# Designing an antibody Fv against a Bacteroidota acyl carrier protein

The target was an acyl carrier protein from Bacteroidota.

Target sequence: MNEEKLIEIVIEILKNAKKQIPANISMNMDLRNDLGLDSFNLAEMTVRIEDITGIDVFEAGVISTLQDAINRLK

Starting Fv, numbered sequentially along each chain: VH: QVQLVQSGSELKKPGASVRISCKASGYTSTLSFMNWVRQAPGQGLEWMGWIRISTGKPTYAQAFTGRFVFSLDTSVNTAYLQINSLEAGDTAVYYCARLDFSSRGALAYWGQGTLVTVSS VL: QSALTQPPSASGSPGQSVTISCTGTSSNIGGDFYVSWYQQHPGSAPKLIIYEVSKRPSGVPDRFSGSKSGNTASLTVSGLQAEDEADYYCSSFTDSIRIVFGGGTKLTVL

Computed backbone of the complex, before any changes:
């Protein structure tokens, strides 16, 4: 799982939720406040990541950014 | 459309085991969970937990951590609920119900239910 | 005890409206989680009638509507018909990514 794949997952979740997709997604963006992901969207993101990597990125506690998620996949 | 067909009713004695099957047919999404829901006679719906279709990883509601075992046989698109050491209080209708995250988390598809009667 | 609280019964006459409440906490309904409602006739499996708080699946009449405010979700059935006599269950996700049901409401059409 790399940064580009994680951004693709977020874009697909936002698109399927009919939410606004930011023109330029950075890894420092806050999952809720900047990317607009609600608790259901975050649950879906977690499942998609675990299906690819076998890792539940929320298991060790709350994450706030895409960078936090990537750091737990290393 | 997805259809869920469950195995037939069961009459068991206390201390026995039972295994209920739930066979899925039709198109399914990749982000799916098979849920198990209990309804005791005259009572409401009780979420027992789910099993993730892609990984076979079960999650149990707190009241169902013990005698209840979820499993899958993906070669025949079938989920199973096994109840061990049956008690009279296990008498209920057991439903399977499918949840897809890509379809917004609703339990849109339900099996017809399987009545398990535990009687001495 | 059910994680979500519903009145055990509700009633109305044909053509009237009835509202069924479903009260939870900030960890489920009061968060930003989706609420679903299920209709169950005697001897039948539950049927989804409302998802995402207020949306109807195809084939569900528009006299069924849903809403949510704070920790409470509501199902309103307008233009009551005899066939609406059934048990109704609310459901929500929790912040631990689990499903909870309400205790159910028996709707009687008088």
């Amino acid at each position: 799982m790399n940064e580009e794949k994680l951004i693709e997952i977020v874009i697909e979740i936002l698109k399927n939720a009919k939410k606004q997709i930011p023109a330029n997604i950075s890894m420092n963006m806050d999952l809720r406040n900047d990317l607009g992901l609600d608790s259901f969207n975050l649950a879906e993101m977690t499942v998609r990541i675990e299906d690819i990597t076998g890792i539940d990125v929320f298991e060790a506690g709350v994450i706030s950014t895409l960078q936090d998620a990537i750091n737990r996949l290393k | 459309q997805v259809q869920l067909v469950q195995s037939g009713s069961e009459l068991k004695k206390p201390g026995a085991s039972v295994r209920i099957s739930c066979k899925a047919s039709g198109y399914t999404s990749t982000l799916s969970f098979m849920n198990w829901v209990r309804q005791a006679p005259g009572q409401g719906l009780e979420w027992m937990g789910w099993i993730r279709i892609s990984t076979g990883k079960p999650t149990y509601a707190q009241a169902f951590t013990g005698r209840f075992v979820f499993s899958l046989d993906t070669s025949v698109n079938t989920a199973y609920l096994q109840i061990n050491s049956l008690e009279a209080g296990d008498t209920a209708v057991y439903y399977c119900a499918r949840l897809d995250f890509s379809s917004r988390g609703a339990l849109a598809y339900w099996g017809q239910g399987t009545l398990v009667t535990v009687s001495s | 005890q059910s994680a979500l609280t519903q009145p055990p019964s509700a009633s109305g006459s044909p053509g009237q409206s009835v509202t069924i409440s479903c009260t939870g906490t900030s960890s489920n309904i009061g968060g930003d989680f989706y609420v679903s409602w299920y209709q169950q006739h005697p001897g039948s499996a539950p049927k989804l009638i409302i998802y995402e708080v207020s949306k109807r699946p195809s084939g569900v009449p528009d006299r069924f509507s849903g809403s949510k405010s704070g920790n409470t979700a509501s199902l309103t059935v307008s233009g009551l018909q005899a066939e609406d006599e059934a048990d109704y269950y609310c459901s929500s996700f929790t912040d631990s990514i689990r499903i909870v049901f309400g205790g159910g409401t028996k709707l009687t059409v008088l």

All structures and binding outcomes here were computed, not measured.

## 1. Heavy Leu31 and Arg104

The first candidate put isoleucine in place of heavy Leu31, which lay against the target's Arg48, and serine in place of heavy Arg104, which touched target Ala17. Predicted binding came out weaker than for the baseline, here the starting Fv. The model could not place the variant reliably, so neither swap could be singled out, and both were dropped.

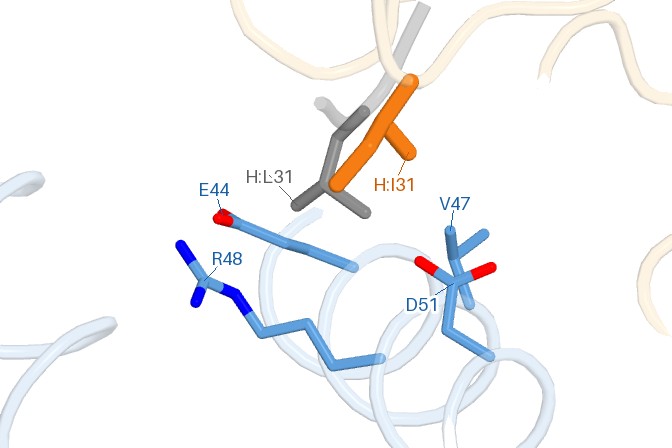
Isoleucine in place of heavy Leu31 near target Glu44, Val47, Arg48 and Asp51, with the old side chain gray, the new one orange and the target's residues blue. Throughout, dashed lines are the polar contacts of just the one model drawn; the text goes by what most predictions agree on, which may be fewer bonds.

## 2. Heavy Phe101 and Arg104

Lysine went in place of heavy Phe101, and glutamine in place of heavy Arg104. The CDR-H3 phenylalanine had covered target Phe40, Ala43, Glu44 and Val47 along a helix, while the arginine reached Ala17. The predicted affinity roughly equaled that of the baseline, which was retained.

Lys101 touched only Phe40, and Gln104 had no lasting contact. The binder shifted, breaking the salt bridge from light Asp32 to target Arg32 and moving heavy Leu31 onto target Phe40 and Val47. That leucine may have replaced some of the lost hydrophobic cover.

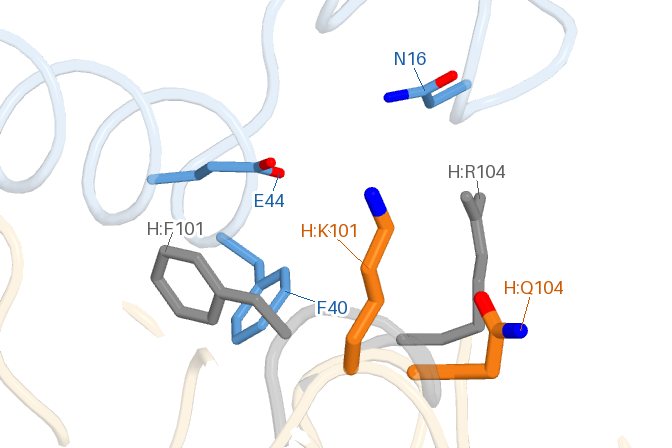
Lysine in place of heavy Phe101 and glutamine in place of heavy Arg104 near target Asn16, Phe40 and Glu44, with the old binder overlaid on the new pose.

## 3. Heavy Phe33 and Arg104

This candidate had glutamine in place of heavy Phe33, which rested on target Val47, and proline in place of heavy Arg104, next to target Ala17. The pair was predicted to leave the binder less able to bind and was discarded. No dependable pose emerged. A polar amide may suit valine poorly, or proline may have constrained CDR-H3.

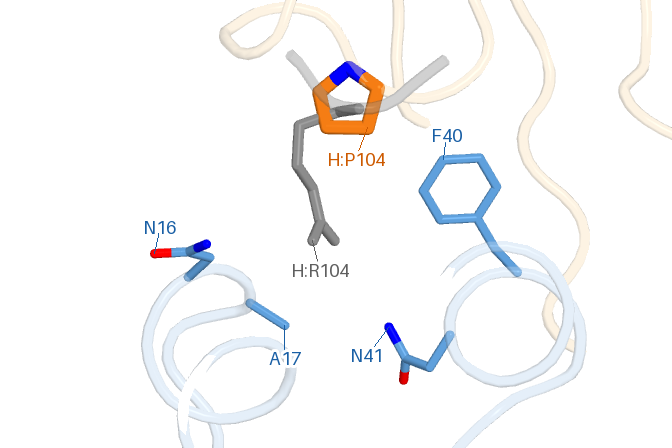
Proline in place of heavy Arg104, overlaid on the earlier design's pose near target Asn16, Ala17, Phe40 and Asn41.

## 4. Light Asp32 and Phe93

Tryptophan went in place of light Asp32, and tyrosine in place of light Phe93. The aspartate had formed a salt bridge with target Arg32, touched Asp38 and hydrogen-bonded to Ser39, including its backbone; the phenylalanine met target Phe40. With both swaps, the model showed looser binding, so the baseline stood.

The variant's position was uncertain. Tryptophan cannot reproduce a carboxylate's charge pairing, a plausible cost, although the tyrosine may also have mattered.

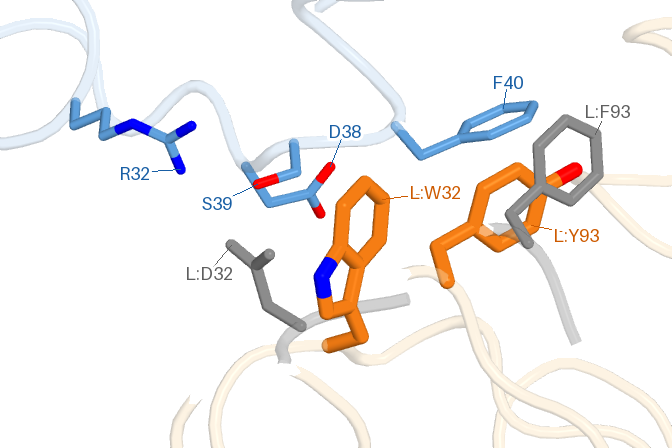
Tryptophan in place of light Asp32 and tyrosine in place of light Phe93 near target Arg32, Asp38, Ser39 and Phe40.

## 5. Heavy Phe33 and light Phe93

Here tryptophan stood in place of heavy Phe33 and tyrosine in place of light Phe93, whose rings had contacted target Val47 and Phe40 respectively. Predicted engagement with the target faded, and neither swap was kept. Both enlarged an aromatic side chain, so crowding was possible, but the model offered no trustworthy pose to check.

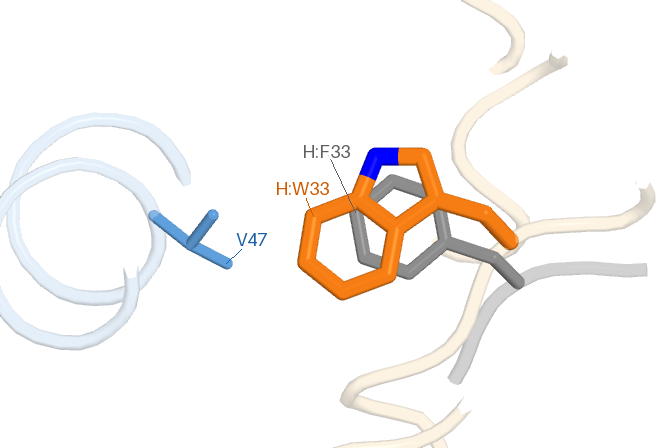
Tryptophan in place of heavy Phe33 beside target Val47.

## 6. Light Tyr34 and Ile97

Arginine went in place of both light Tyr34, which leaned on target Phe40 from CDR-L1, and light Ile97, which met target Ala43 from CDR-L3. Per the model, this probably enhanced recognition of the target, and the candidate became the baseline.

Arg34 still touched Phe40 and added a salt bridge to Asp38. Arg97 stayed against Ala43, hydrogen-bonded to Thr46 and paired with Asp56. Heavy Leu99 also gained contact with Phe40, while heavy Arg104 left Ala17. Arginine probably suited these sites because its long stem can pack on the helix while its charged tip reaches acidic loop residues. The credit belonged to the pair.

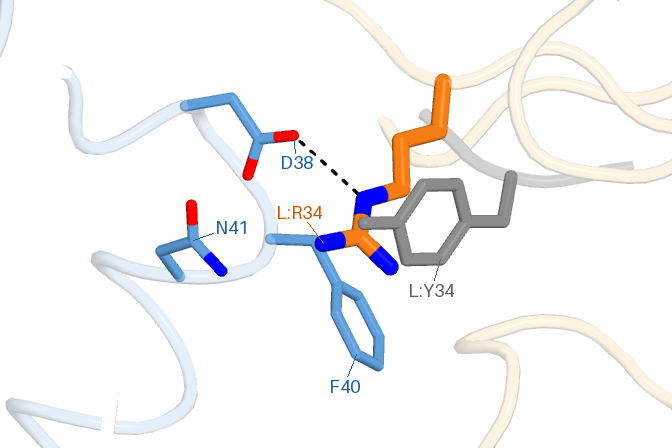
Arginine in place of light Tyr34 near target Asp38, Phe40 and Asn41.

## 7. Heavy Leu31 and light Arg97

This candidate carried valine in place of heavy Leu31, the neighbor of target Arg48, and tyrosine in place of light Arg97, which engaged target Ala43, Thr46 and Asp56. Modeled binding came out weaker than for the baseline, and both swaps were set aside.

Val31 touched Val47 instead of Arg48. Tyr97 lay against Ala43 and Phe58 but made neither the hydrogen bond nor the salt bridge. Losing those polar links may have outweighed the new packing, though the valine could have contributed.

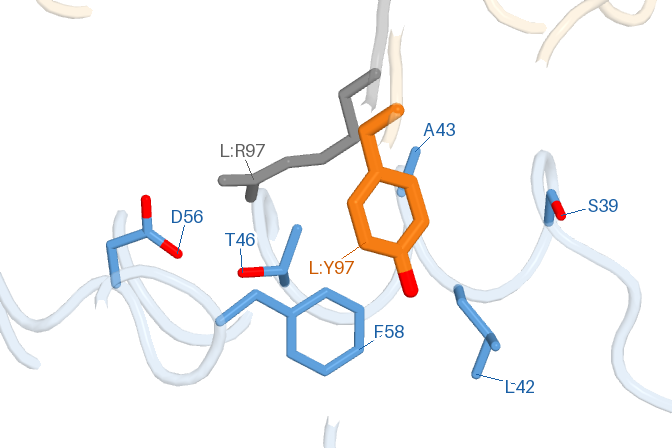
Tyrosine in place of light Arg97 near target Ala43, Thr46, Asp56 and Phe58.

## 8. Light Arg34

The only swap was glutamine in place of light Arg34, which paired with target Asp38 and packed against Phe40. The computed affinity trailed that of the baseline, so arginine stayed. Gln34 hydrogen-bonded to Asp38 but no longer packed against Phe40. A shorter, neutral side chain apparently could not replace arginine's combination of reach and charge.

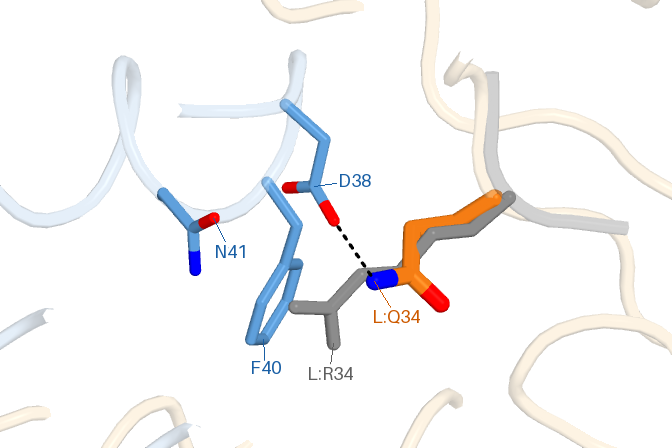
Glutamine in place of light Arg34 near target Asp38, Phe40 and Asn41.

## 9. Heavy Arg52

Asparagine went in place of heavy Arg52, a CDR-H2 residue that formed salt bridges with target Glu50 and Asp51. The variant was predicted to be about as able to bind, and the baseline did not change. Asn52 hydrogen-bonded to Asp51, suggesting that a neutral polar contact sufficed here, perhaps because heavy Lys57 already supplied a positive charge for Glu50.

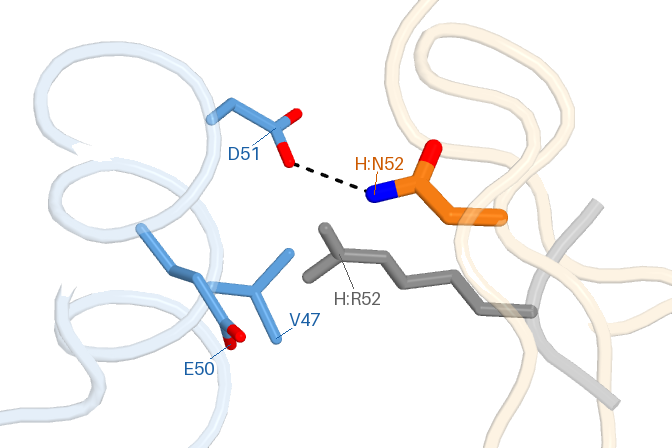
Asparagine in place of heavy Arg52 near target Val47, Glu50 and Asp51.

## 10. Heavy Phe33 and light Arg34

This candidate combined tryptophan in place of heavy Phe33, over target Val47, with glycine in place of light Arg34, the partner of target Asp38 and Phe40. The prediction was looser binding, and the pair was dropped.

Trp33 still met Val47, but Gly34 held no contact. Heavy Arg104 took over Asp38 and Phe40, while heavy Lys57 and light Asp32 lost their salt bridges to target Glu50 and Arg32. The substitute arginine seemingly did not offset these losses, which could not be assigned to either swap.

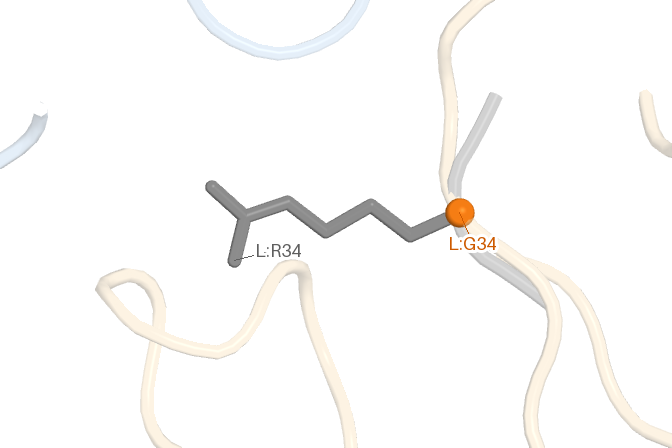
Glycine in place of light Arg34, with the old binder overlaid on the new pose and no target residue near enough to draw.

## 11. Heavy Leu99

Tryptophan went in place of heavy Leu99, a CDR-H3 residue touching target Phe40. Predicted engagement remained about steady, and the baseline kept its leucine. Trp99 also contacted Phe40, while light Arg97 lost its hydrogen bond to target Thr46. The site evidently had room for a large ring, but size alone brought no clear benefit.

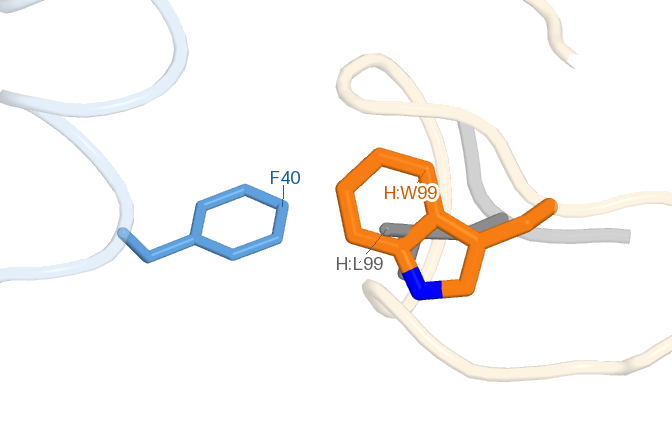
Tryptophan in place of heavy Leu99 beside target Phe40.

## 12. Light Arg34 and Phe93

Leucine went in place of light Arg34, which engaged target Asp38 and Phe40, and proline in place of light Phe93, which by now covered target Phe40 and Ala43. Per the model, these swaps probably impaired recognition severely, and they were discarded.

Leu34 made no stable contact, and Pro93 reached only Phe40. Heavy Leu99 came off Phe40, and light Arg97 off Ala43 and Thr46. The swaps together probably loosened the packing around the start of the helix, despite some new heavy-chain contacts.

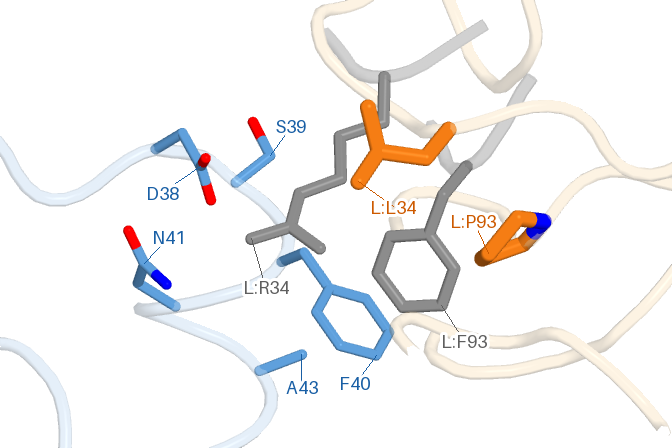
Leucine in place of light Arg34 and proline in place of light Phe93 near target Asp38, Ser39, Phe40 and Ala43.

## 13. Heavy Gly105 and light Phe93

This candidate had tyrosine in place of heavy Gly105, which just grazed target Phe40, and asparagine in place of light Phe93, which lay on target Phe40 and Ala43. Predicted binding came out far weaker than for the baseline, which was retained.

Tyr105 found no steady partner and Asn93 only brushed Phe40, although light Arg97 gained contacts with target Val47 and Glu50. A small polar residue was probably poor cover for this hydrophobic patch; replacing glycine may also have strained CDR-H3.

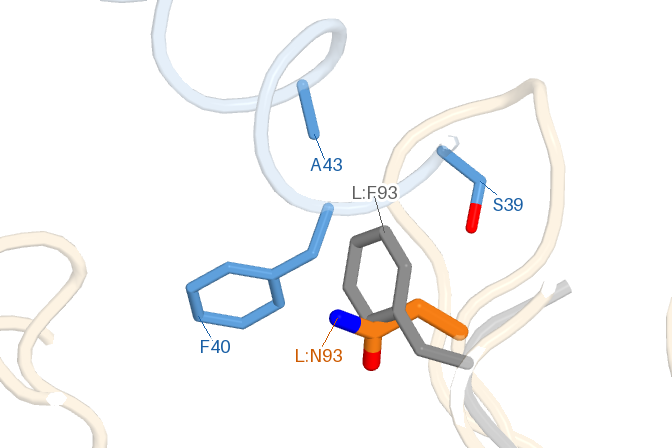
Asparagine in place of light Phe93 near target Ser39, Phe40 and Ala43.

## 14. Heavy Phe101 and light Phe93

Arginine went in place of heavy Phe101, and tryptophan in place of light Phe93. Both rings had contacted target Phe40 and Ala43, with Phe101 extending to Glu44 and Val47. The modeled affinity fell far below the baseline's, and neither swap was carried forward.

The model settled on no reliable pose. Lysine at heavy 101 had been tolerated in candidate 2, so positive charge alone was a doubtful explanation; disturbing both rings at once may have mattered more.

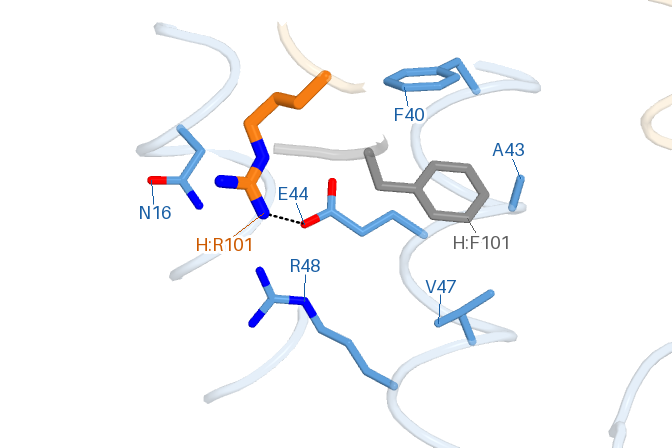
Arginine in place of heavy Phe101 near target Phe40, Ala43, Glu44 and Val47.

## 15. Heavy Arg52 and Leu99

This candidate paired asparagine in place of heavy Arg52, which bridged to target Glu50 and Asp51, with phenylalanine in place of heavy Leu99, against target Phe40. It was predicted to be better able to bind and became the baseline.

Asn52 hydrogen-bonded to Asp51, and Phe99 sat against Phe40. Light Arg97 gained Val47 and a salt bridge to Glu50, and light Asp32 regained a hydrogen bond to the Ser39 backbone, while light Arg34 lost its bridge to Asp38. Since asparagine alone had been neutral, the gain probably involved Phe99, whose ring may have fitted better than leucine or tryptophan. It could still have depended on both swaps.

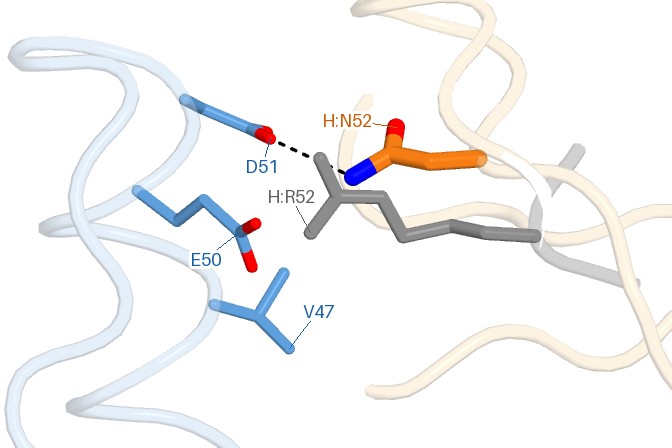
Asparagine in place of heavy Arg52 near target Val47, Glu50 and Asp51.

## 16. Heavy Leu31 and Phe101

Alanine went in place of heavy Leu31, now touching target Glu44 and Arg48, and tryptophan in place of heavy Phe101, which spanned target Phe40, Ala43, Glu44 and Val47. The model showed looser binding, so the baseline stood.

Trp101 kept the same partners, and light Arg34 recovered its bridge to target Asp38, but Ala31 lost hold of the target. The missing leucine packing was a plausible cause, though a poorer fit of tryptophan could not be excluded.

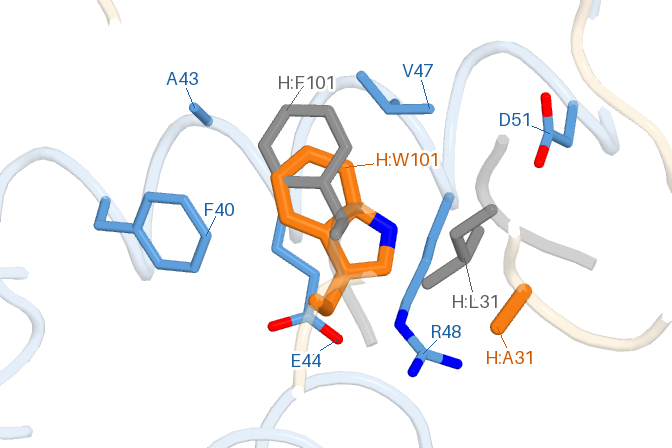
Alanine in place of heavy Leu31 and tryptophan in place of heavy Phe101 near target Phe40, Glu44, Val47 and Arg48.

## 17. Light Phe33

The single swap was leucine in place of light Phe33, a CDR-L1 residue resting on target Ser39. Predicted engagement with the target intensified, and the swap was kept. Leu33 scarcely reached Ser39, and light Arg97 lost its contacts with target Val47 and Glu50. These contact changes did not explain the gain.

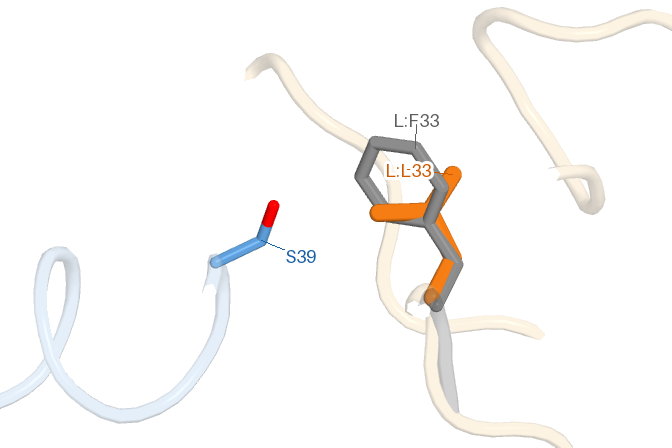
Leucine in place of light Phe33 beside target Ser39.

## The final design

Candidate 17 was the best overall, with a confidently modeled interface and far stronger predicted binding than the starting Fv. It carried heavy Asn52 and Phe99 together with light Leu33, Arg34 and Arg97.

Final sequence: VH: QVQLVQSGSELKKPGASVRISCKASGYTSTLSFMNWVRQAPGQGLEWMGWINISTGKPTYAQAFTGRFVFSLDTSVNTAYLQINSLEAGDTAVYYCARFDFSSRGALAYWGQGTLVTVSS VL: QSALTQPPSASGSPGQSVTISCTGTSSNIGGDLRVSWYQQHPGSAPKLIIYEVSKRPSGVPDRFSGSKSGNTASLTVSGLQAEDEADYYCSSFTDSRRIVFGGGTKLTVL

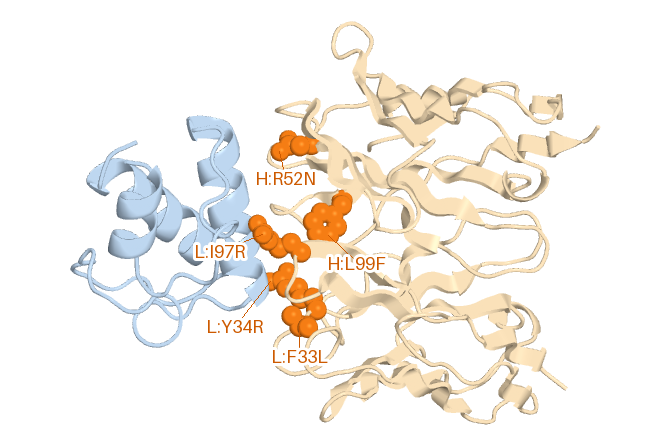
The whole final complex, with the target pale blue, the binder pale orange and the side chains that differ from the start as orange spheres.

## What this target wants from a binder

The predictions favored hydrophobic cover over the target's helical face at Phe40, Ala43 and Val47, supplied by phenylalanines at heavy 33, 99 and 101 and light 93. Heavy Leu31 extended that cover to target Glu44 and Arg48. Tryptophan never improved a candidate.

Around this patch, the predictions favored charged and polar partners: light Asp32 for target Arg32 and Ser39, heavy Lys57 for Glu50, and light Arg97 for Asp56, with packing on Ala43 and Phe58. Neutral heavy Asn52 sufficed for target Asp51. Light 34 did best with arginine, which kept its contact with Phe40 even when the Asp38 bridge disappeared, and light 33 preferred leucine to phenylalanine.

The predictions argued against shortening light Arg34 and, less firmly, against replacing light Phe93, light Arg97, heavy Phe33 or heavy Leu31. Every candidate that altered one of those latter residues fared worse, but each also carried another swap.